The target was a DUF4174 domain-containing protein from Ferruginibacter sp.

Target sequence: MNQMIFFSTMIVCLSGIVSSDTDKRQLLLFTQNKDTGLAEKQLAIWTEAQAEMQERDLTITVIAGNELLYKKYKVDSQTDFTVILLGKDGIEKLRTQNLLTANKLFALIDAMPMRRQEMRKKEKNQ

Starting nanobody, numbered sequentially along the chain: QVQLVESGGGLVQAGGSLRLSCAASGSLFGVRMMGWYRQAPGKQRELVAAIFSSGNIKYADSVKGRFTLSRDNAKNTVYLQMNSLKPEDTAVYYCNVIIPKTYWGQGTQVTVSS

This is the structural model for those sequences.
């Protein structure tokens, strides 16, 4: 909090406001083209928790058979199942080859400083 | 890229039936899930029914036994047959698909009068 304005109070910080696009937290689900069952189980978990996912600005992308994305995110093409969470800044926050339960996902996100600030803003606007 | 066309909403009396359809078109390679959510005024959007690539279907508890989700793979269309409708089913119903990204329809209004 105290960054950052070690200098004159006349400086206006525009960093968080410059981003005008709707940044979302992204869940990247890497799976084989052939259904292994884990991808579907993962989608079912998230589908049941859609309201909580939407409240945390989460979106889902399923990636299968895309060598460029496997290389970009350094996902082993021999692995049947990988989930990656990207923050709103596009930085990887979690990677797992196991099912990611809704509880674990939300606990991780709710502990993030940006998420805590978002929740405080929502409380004030009520 | 992917376009969703929802139809079948409207006004119906309690106890009546409606059939919603959602036709997906465009780049439809690798459909993973198709289904319906609904949002009533002042409430959060909630799952109604979803069908996965395996053919497995999940329903919300509040609609089990009354609603039936089905899919026509040749047309990439899902249908939601809604029977024994109640005023509590009044909402905007949204089609949702994952291909590979998530897409949402614009919504269709279902109003159930008592």
């Amino acid at each position: 909090m105290n960054q950052m304005i070690f200098f004159s109070t006349m400086i206006v910080c525009l960093s968080g406001i410059v981003s005008s696009d709707t940044d979302k937290r992204q869940l990247l689900l890497f799976t084989q083209n052939k259904d292994t069952g884990l991808a579907e189980k993962q989608l079912a978990i998230w589908t049941e928790a859609q309201a909580e996912m939407q409240e945390r600005d989460l979106t889902i992308t399923v990636i299968a058979g895309n060598e460029l994305l496997y290389k970009k995110y350094k996902v082993d093409s021999q692995t049947d199942f990988t989930v990656i969470l990207l923050g709103k800044d596009g930085i990887e926050k979690l990677r797992t080859q196991n099912l990611l339960t809704a509880n674990k996902l939300f606990a991780l996100i709710d502990a993030m400083p940006m998420r805590r600030q978002e929740m405080r803003k929502k409380e004030k606007n009520q | 890229q992917v376009q969703l066309v929802e139809s079948g909403g409207g006004l119906v009396q309690a106890g009546g039936s409606l059939r919603l359809s959602c036709a997906a078109s465009g780049s439809l390679f690798g459909v993973r899930m198709m289904g319906w959510y609904r949002q009533a005024p002042g409430k959060q959007r909630e799952l109604v029914a979803a069908i996965f690539s395996s053919g497995n279907i999940k329903y919300a508890d509040s609609v089990k036994g009354r609603f039936t989700l089905s899919r026509d793979n040749a047309k990439n269309t899902v249908y939601l047959q809604m029977n024994s409708l109640k005023p509590e089913d009044t909402a905007v119903y949204y089609c949702n698909v994952i291909i590979p990204k998530t897409y949402w329809g614009q919504g269709t209004q279902v109003t159930v009068s008592s």

Every structure and every effect on binding described here was computed, not measured.

The first candidate changed serine 54 to tyrosine in the binder's CDR2, and it scored far below the starting design. Ser54 had hydrogen-bonded to the target's Glu40 through both its backbone and its side chain. With tyrosine there, the nanobody could not be placed reliably on the target, so there were no new contacts to interpret. Possibly the large ring did not fit where a small hydroxyl had reached the carboxylate. The starting design remained the template, meaning the best design so far, on which the next mutation was made.

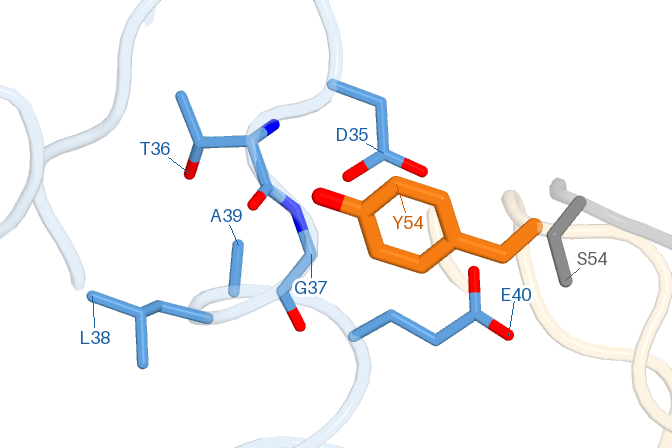
Serine 54 to tyrosine, laid onto the template's pose, with the old side chain in gray, the new one in orange and target residues Asp35 to Glu40 in blue. Here and below, any dashes link polar atoms that lie close in one sampled model; a bond that most other predictions lack is treated as absent in the text.

Mutating threonine 102 to tryptophan in CDR3 was predicted to strengthen binding greatly. The threonine had hydrogen-bonded to the backbone of the target's Ile60. The indole instead lay against that strand residue and against Gln50 and Met53 on the target's helix, and covering this largely nonpolar surface probably outweighed the lost bond. Elsewhere, binder residues Phe52 and Ile98 gained contacts with the target's Thr47 and Ile60, respectively, while binder Arg32 left target Val62. This candidate became the template.

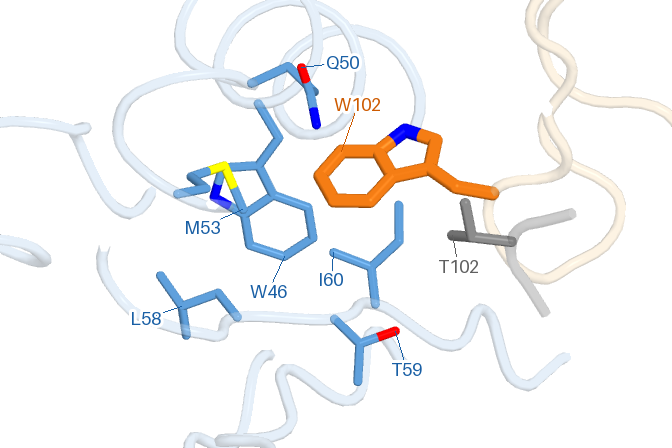
Threonine 102 to tryptophan, with target residues including Trp46, Gln50, Met53 and Ile60.

Next came isoleucine 98 to phenylalanine, also in CDR3, and predicted binding was weaker. The isoleucine had rested on the target's Ile60, and the ring reached Leu43 and Val62 as well. The binder also gained contacts from Arg32 to target Val62 and from Gln44 to target Glu52. However, the backbone hydrogen bond between binder Pro100 and target Val62 disappeared, which suggested that the extra bulk had pushed the loop out of position.

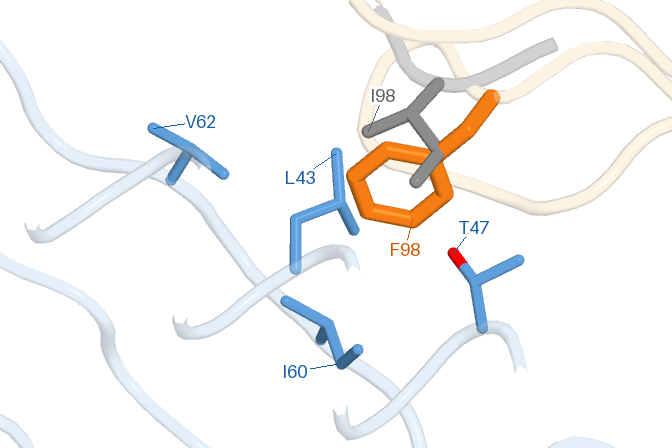
Isoleucine 98 to phenylalanine, among the target's Leu43, Thr47, Ile60 and Val62.

One position along, changing isoleucine 99 to glycine was predicted to stabilize the complex. The isoleucine had made no lasting contact, and the glycine only grazed the target's Val62, so the benefit was probably indirect, with a smaller residue letting CDR3 settle differently. Binder Ile98 moved from target Ile60 to Leu43, binder Trp102 reached target Trp46, and binder Arg32 returned to target Val62. The binder's Phe52 and Pro100 stopped packing against target Thr47 and Val62, respectively. Gly99 joined Trp102 in the template.

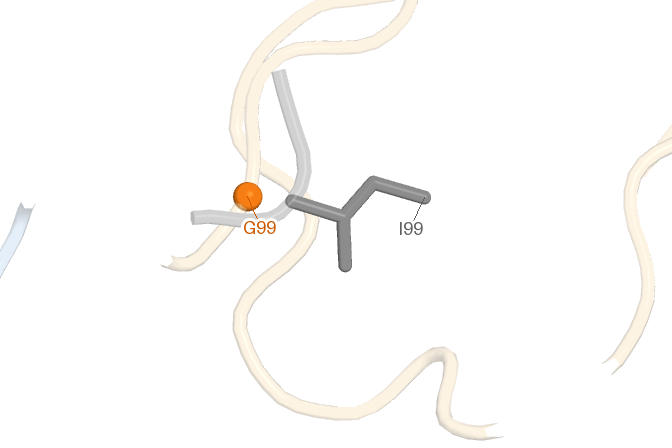
Isoleucine 99 to glycine, with no target residue near enough to be drawn.

In CDR2, serine 54 to aspartate was predicted to weaken binding severely. Where the serine had made hydrogen bonds to the target's Glu40, the aspartate pressed a negative charge against that already negative side chain. The binder's Asn56 also lost its bond to the glutamate, and a new one from its Ser53 did not compensate. Charge repulsion, on top of the lost bonds, was the likely cause.

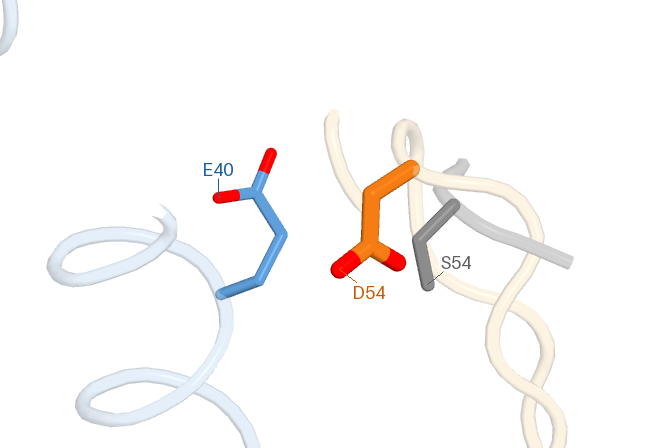
Serine 54 to aspartate, beside the target's Glu40.

A candidate with lysine 101 to tyrosine in CDR3 scored about level with the template. The lysine's hydrogen bond to the target's Thr61 gave way to ring packing on the same residue, while binder Ile98 picked up target Ile60 and binder Trp102 picked up target Met53. The exchange of a polar bond for more packing seemed roughly even, and Lys101 stayed.

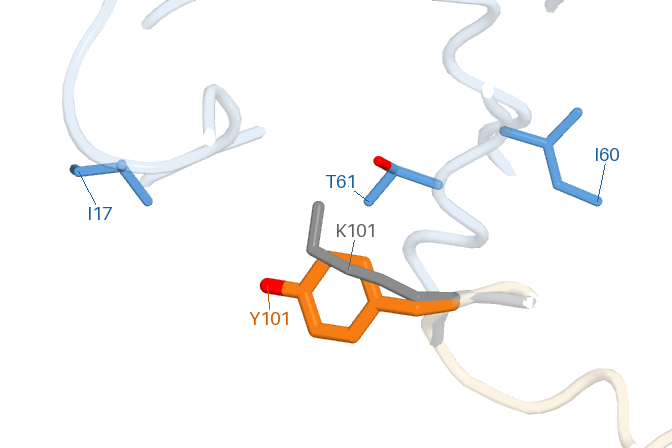
Lysine 101 to tyrosine, near the target's Ile17, Ile60 and Thr61.

Changing tryptophan 102 to leucine was predicted to destabilize the complex. The tryptophan had spanned the target's Trp46, Gln50 and Ile60, whereas leucine reached only Ile60. Binder Lys101 also lost its bond to target Thr61, although binder Phe52 regained target Thr47. Being hydrophobic was apparently not enough for a side chain too small to bridge helix and strand.

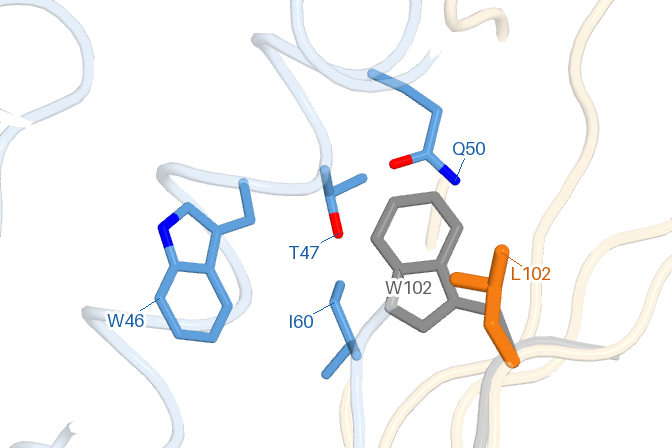
Tryptophan 102 to leucine, with the target's Trp46, Thr47, Gln50 and Ile60.

At the same position, tryptophan 102 to serine scored far below the template. No dependable arrangement of the complex emerged, leaving the serine's contacts unknown. A short polar side chain could hardly cover the surface that the indole had buried, and the loop had presumably lost its anchor.

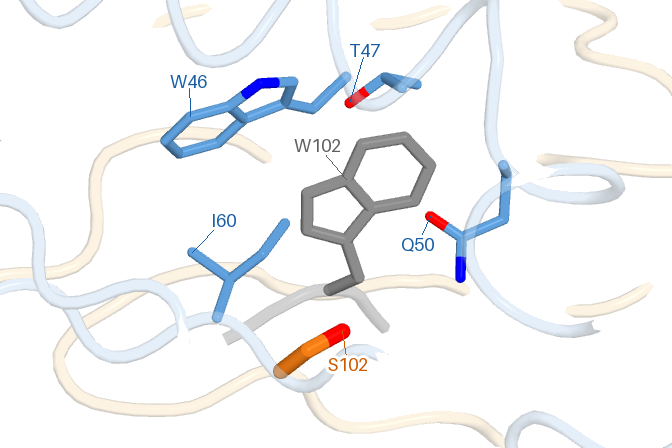
Tryptophan 102 to serine, shown with target residues Trp46, Thr47, Gln50 and Ile60.

With glycine 99 to serine, predicted binding was essentially unchanged. The glycine's faint touch on target Val62 was gone, and the serine found no regular partner. Around it, binder Pro100 packed against Val62, binder Lys101 switched from the target's Thr61 to its Ile17, and binder Trp102 lost target Trp46. A small side chain appeared tolerable here, but the template kept glycine.

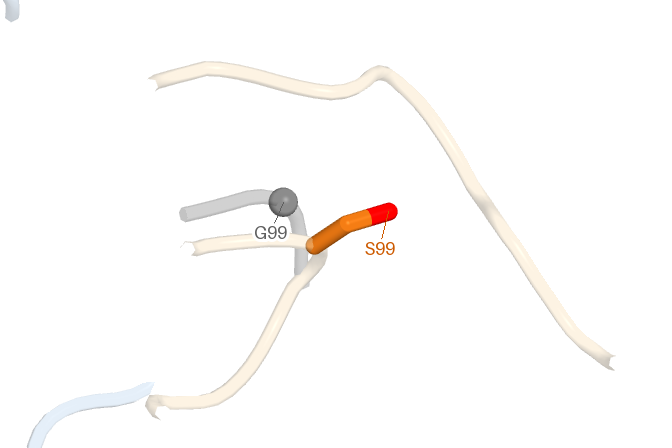
Glycine 99 to serine, with no target residue within drawing distance.

In CDR1, arginine 32 to leucine was predicted to weaken binding. Both side chains lay against the target's Leu43 and Val62, so that packing did not explain the difference. The loss may have come from the other loops, where hydrogen bonds vanished between the backbone of binder Ser54 and target Glu40, and between binder Lys101 and target Thr61. The backbone bond to target Val62 also shifted from binder Pro100 to Gly99. Added packing by the binder's Asn56 and Ile98 did not rescue the candidate.

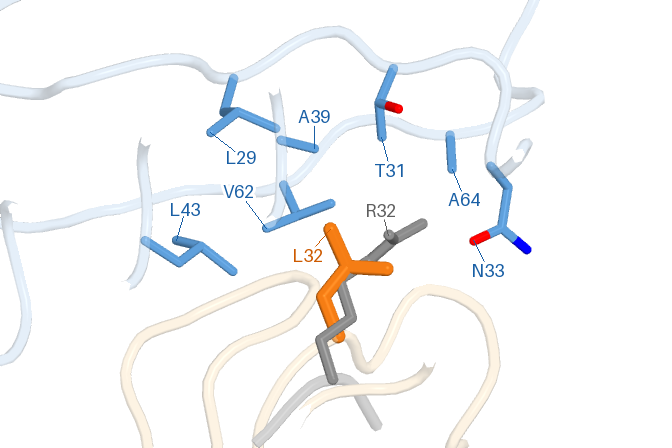
Arginine 32 to leucine, with target residues including Thr31, Asn33, Leu43 and Val62.

The candidate carrying isoleucine 98 to valine scored below the template. Shorter by one carbon, this CDR3 side chain only brushed the target's Leu43, which the isoleucine had packed against. Binder Leu47 lost target Thr47 and binder Ser54 lost its backbone bond to target Glu40, although framework residue Arg45 gained hydrogen bonds to the target's Gln50 and Gln54. Taken with the phenylalanine result, this suggested a site with a narrow size preference.

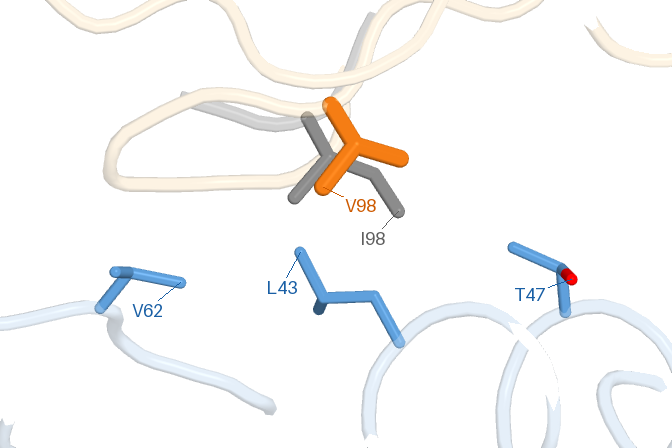
Isoleucine 98 to valine, near the target's Leu43, Thr47 and Val62.

Mutating proline 100 to glycine in CDR3 made no real difference to predicted binding. Glycine kept the same main-chain hydrogen bond to the target's Val62, which evidently did not require the proline ring. Binder Phe52 and Ile98 added contacts with target Thr47 and Ile60, respectively, and binder Lys101 let go of target Thr61. The mutation was not carried forward.

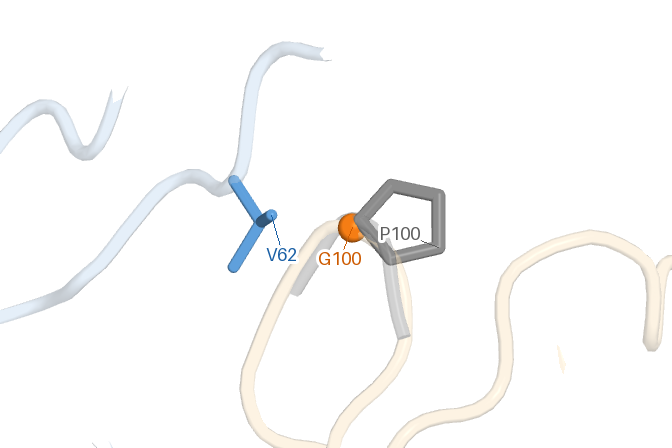
Proline 100 to glycine, next to the target's Val62.

Glycine 99 to arginine was predicted to destabilize the complex. Despite its length, the arginine made no consistent contact with the target, where glycine had just reached Val62. Binder Trp102 gained target Met53 and binder Lys101 lost its bond to target Thr61, but both changes had been harmless in another candidate. More plausibly, a bulky residue at 99 hindered the loop's preferred shape, as isoleucine may have done.

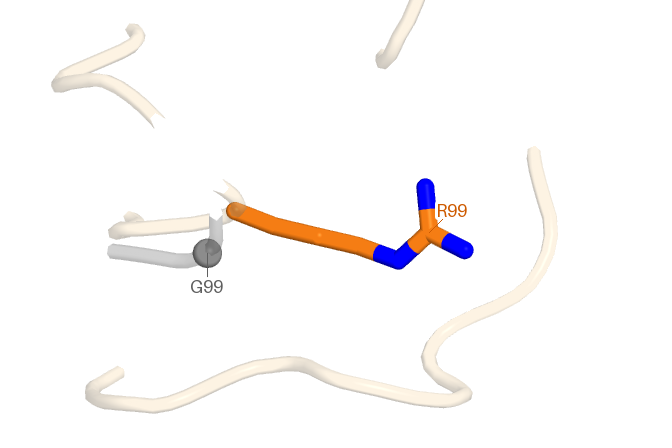
Glycine 99 to arginine, with no target residue close enough to appear.

For tryptophan 102 to isoleucine, predicted binding was much weaker. The candidate had no trustworthy docked structure to compare with the indole's contacts on the target's Trp46, Gln50 and Ile60. Like leucine and serine, isoleucine lacked the broad flat face that this site seemed to favor. Why it fared worse than leucine remained unclear.

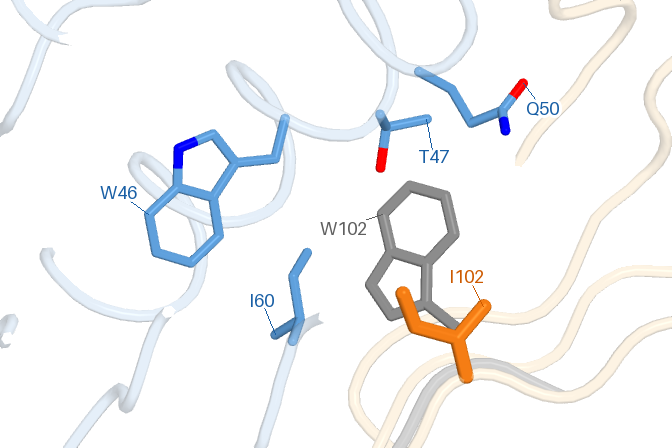
Tryptophan 102 to isoleucine, laid onto the template's pose with the target's Trp46, Thr47, Gln50 and Ile60.

Back in CDR2, lysine 58 to arginine scored on a par with the template. The arginine preserved the salt bridge to Glu48 on the target's helix, though not the lysine's packing against that residue. Either positive side chain seemed able to serve, and Lys58 was retained.

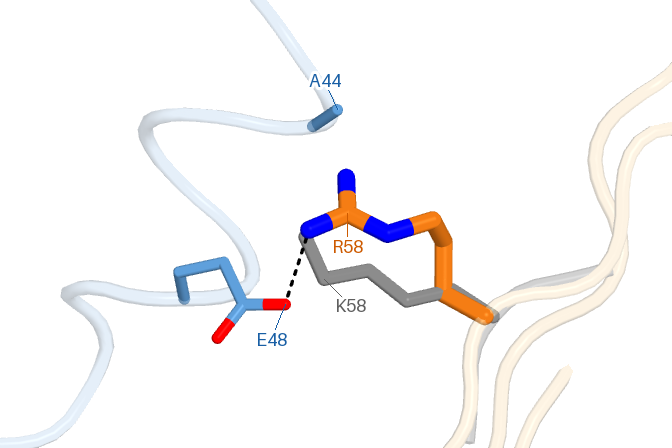
Lysine 58 to arginine, with the target's Ala44 and Glu48.

Changing lysine 101 to isoleucine left predicted binding about where it was. The isoleucine could not replace the lysine's hydrogen bond to target Thr61, and it only skimmed that residue and the neighboring Ile60. Meanwhile, binder Arg45 bonded to the target's Gln50 and Gln54. As with tyrosine, the bond from position 101 looked dispensable, and the template was unchanged.

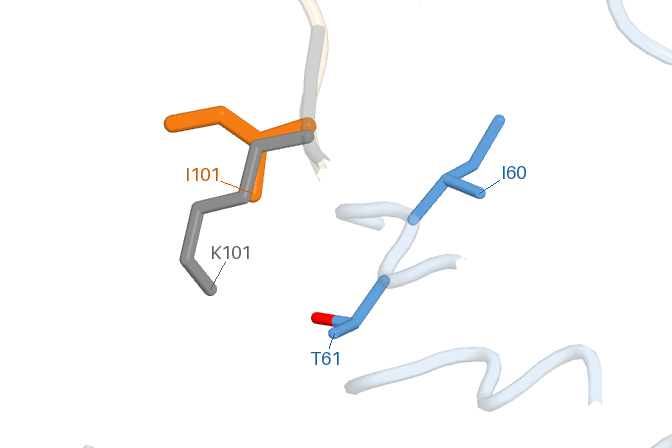
Lysine 101 to isoleucine, beside the target's Ile60 and Thr61.

Asparagine 56 to histidine, in CDR2, was predicted neither to strengthen nor to weaken binding appreciably. The asparagine had hydrogen-bonded to the target's Glu40, while the histidine made only glancing contact with it. Binder Ser54 still held that glutamate, which may be why the loss mattered so little. Asn56 stayed in the template.

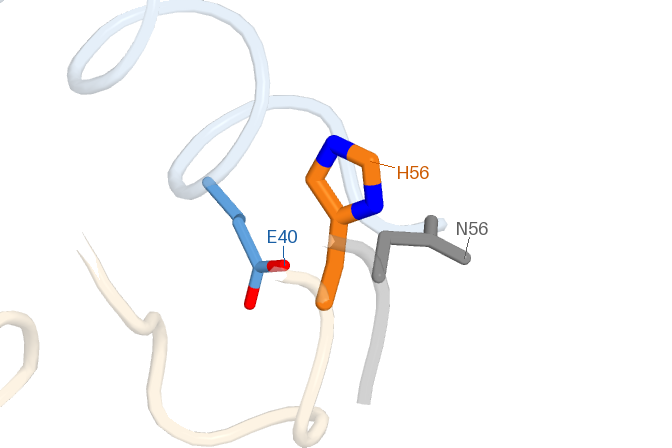
Asparagine 56 to histidine, near the target's Glu40.

In CDR3, proline 100 to glutamate scored above the template. The backbone hydrogen bond to target Val62 persisted, and the new carboxylate had no target partner of its own. Binder Arg45 gained bonds to target Gln50 and Gln54, and binder Trp102 reached target Met53. In return, binder Lys58 lost its packing on target Glu48 and binder Lys101 its bond to target Thr61. Each of those gains had also appeared in candidates that did not improve, so the contacts offered no clear explanation. This candidate became the template.

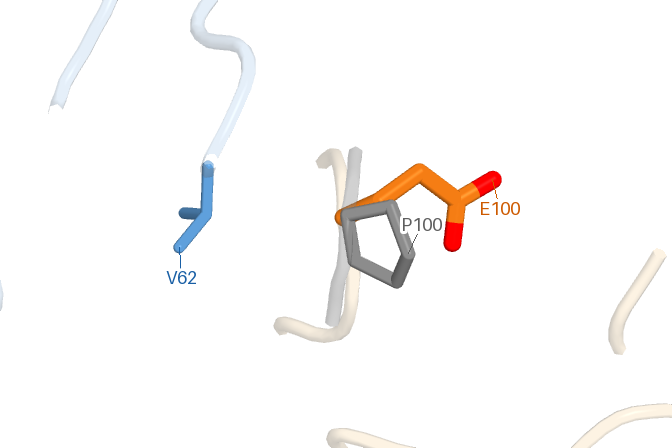
Proline 100 to glutamate, alongside the target's Val62.

Mutating phenylalanine 52 to asparagine in CDR2 was predicted to weaken binding. The ring had covered Glu40, Leu43 and Ala44 on the target's helix, but the asparagine scarcely reached Glu40. Binder Ser53 gained a hydrogen bond to that glutamate as Ser54 lost its backbone bond to it, and binder Arg45 released target Gln50 and Gln54. The small polar side chain probably left a nonpolar patch of the helix uncovered, and Phe52 was kept.

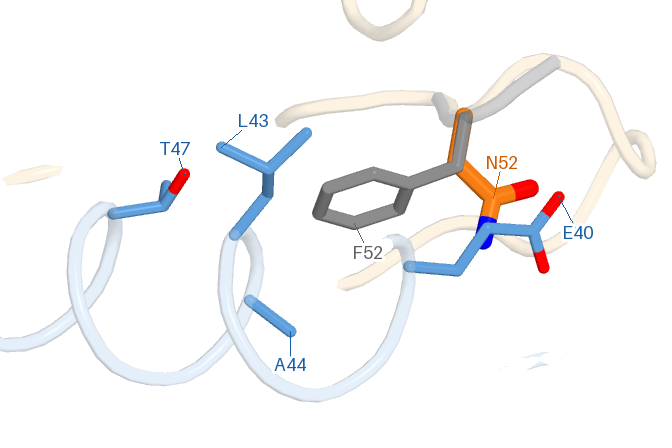
Phenylalanine 52 to asparagine, with the target's Glu40, Leu43, Ala44 and Thr47.

The best design overall combined threonine 102 to tryptophan, isoleucine 99 to glycine and proline 100 to glutamate, all in CDR3. It scored far above the starting nanobody, and its interface was predicted with confidence.

Final sequence: QVQLVESGGGLVQAGGSLRLSCAASGSLFGVRMMGWYRQAPGKQRELVAAIFSSGNIKYADSVKGRFTLSRDNAKNTVYLQMNSLKPEDTAVYYCNVIGEKWYWGQGTQVTVSS

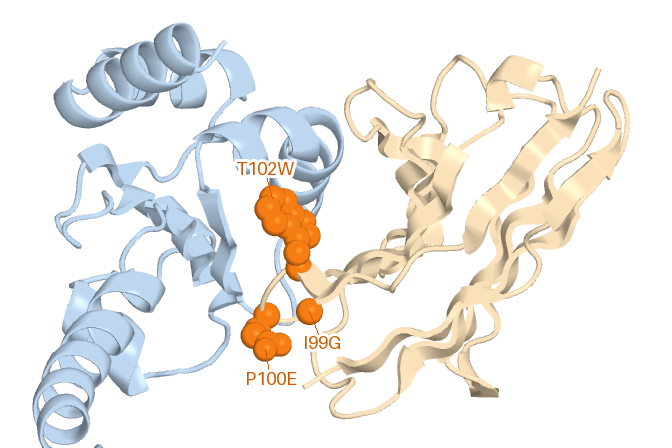
The whole final complex, with the target in pale blue, the binder in pale orange and the side chains that differ from the start as orange spheres.

Above all, the predictions favored a large aromatic side chain at binder position 102, where tryptophan bridged the target's helix at Trp46, Gln50 and Met53 and its strand at Ile60. Around the target's Leu43, they preferred a binder with phenylalanine at 52, arginine at 32 and a medium-sized hydrophobic residue at 98, where isoleucine outscored both a larger and a smaller alternative. Position 99 did best with glycine or serine. Position 100 held the target's Val62 through its backbone, with glutamate the best of the residues tried.

The target's acidic residues were suited by a small hydrogen-bond donor at binder position 54, facing Glu40, and by lysine or arginine at 58, facing Glu48. Binder positions 56 and 101 tolerated the substitutions tried. The framework residues Tyr37, Gln44, Arg45, Leu47 and Trp104 also lined the target's helix, but were never varied. What the predictions disfavored was bulk or negative charge at 54, a large side chain at 99, leucine at 32, and smaller nonaromatic residues in place of the rings at 52 and 102.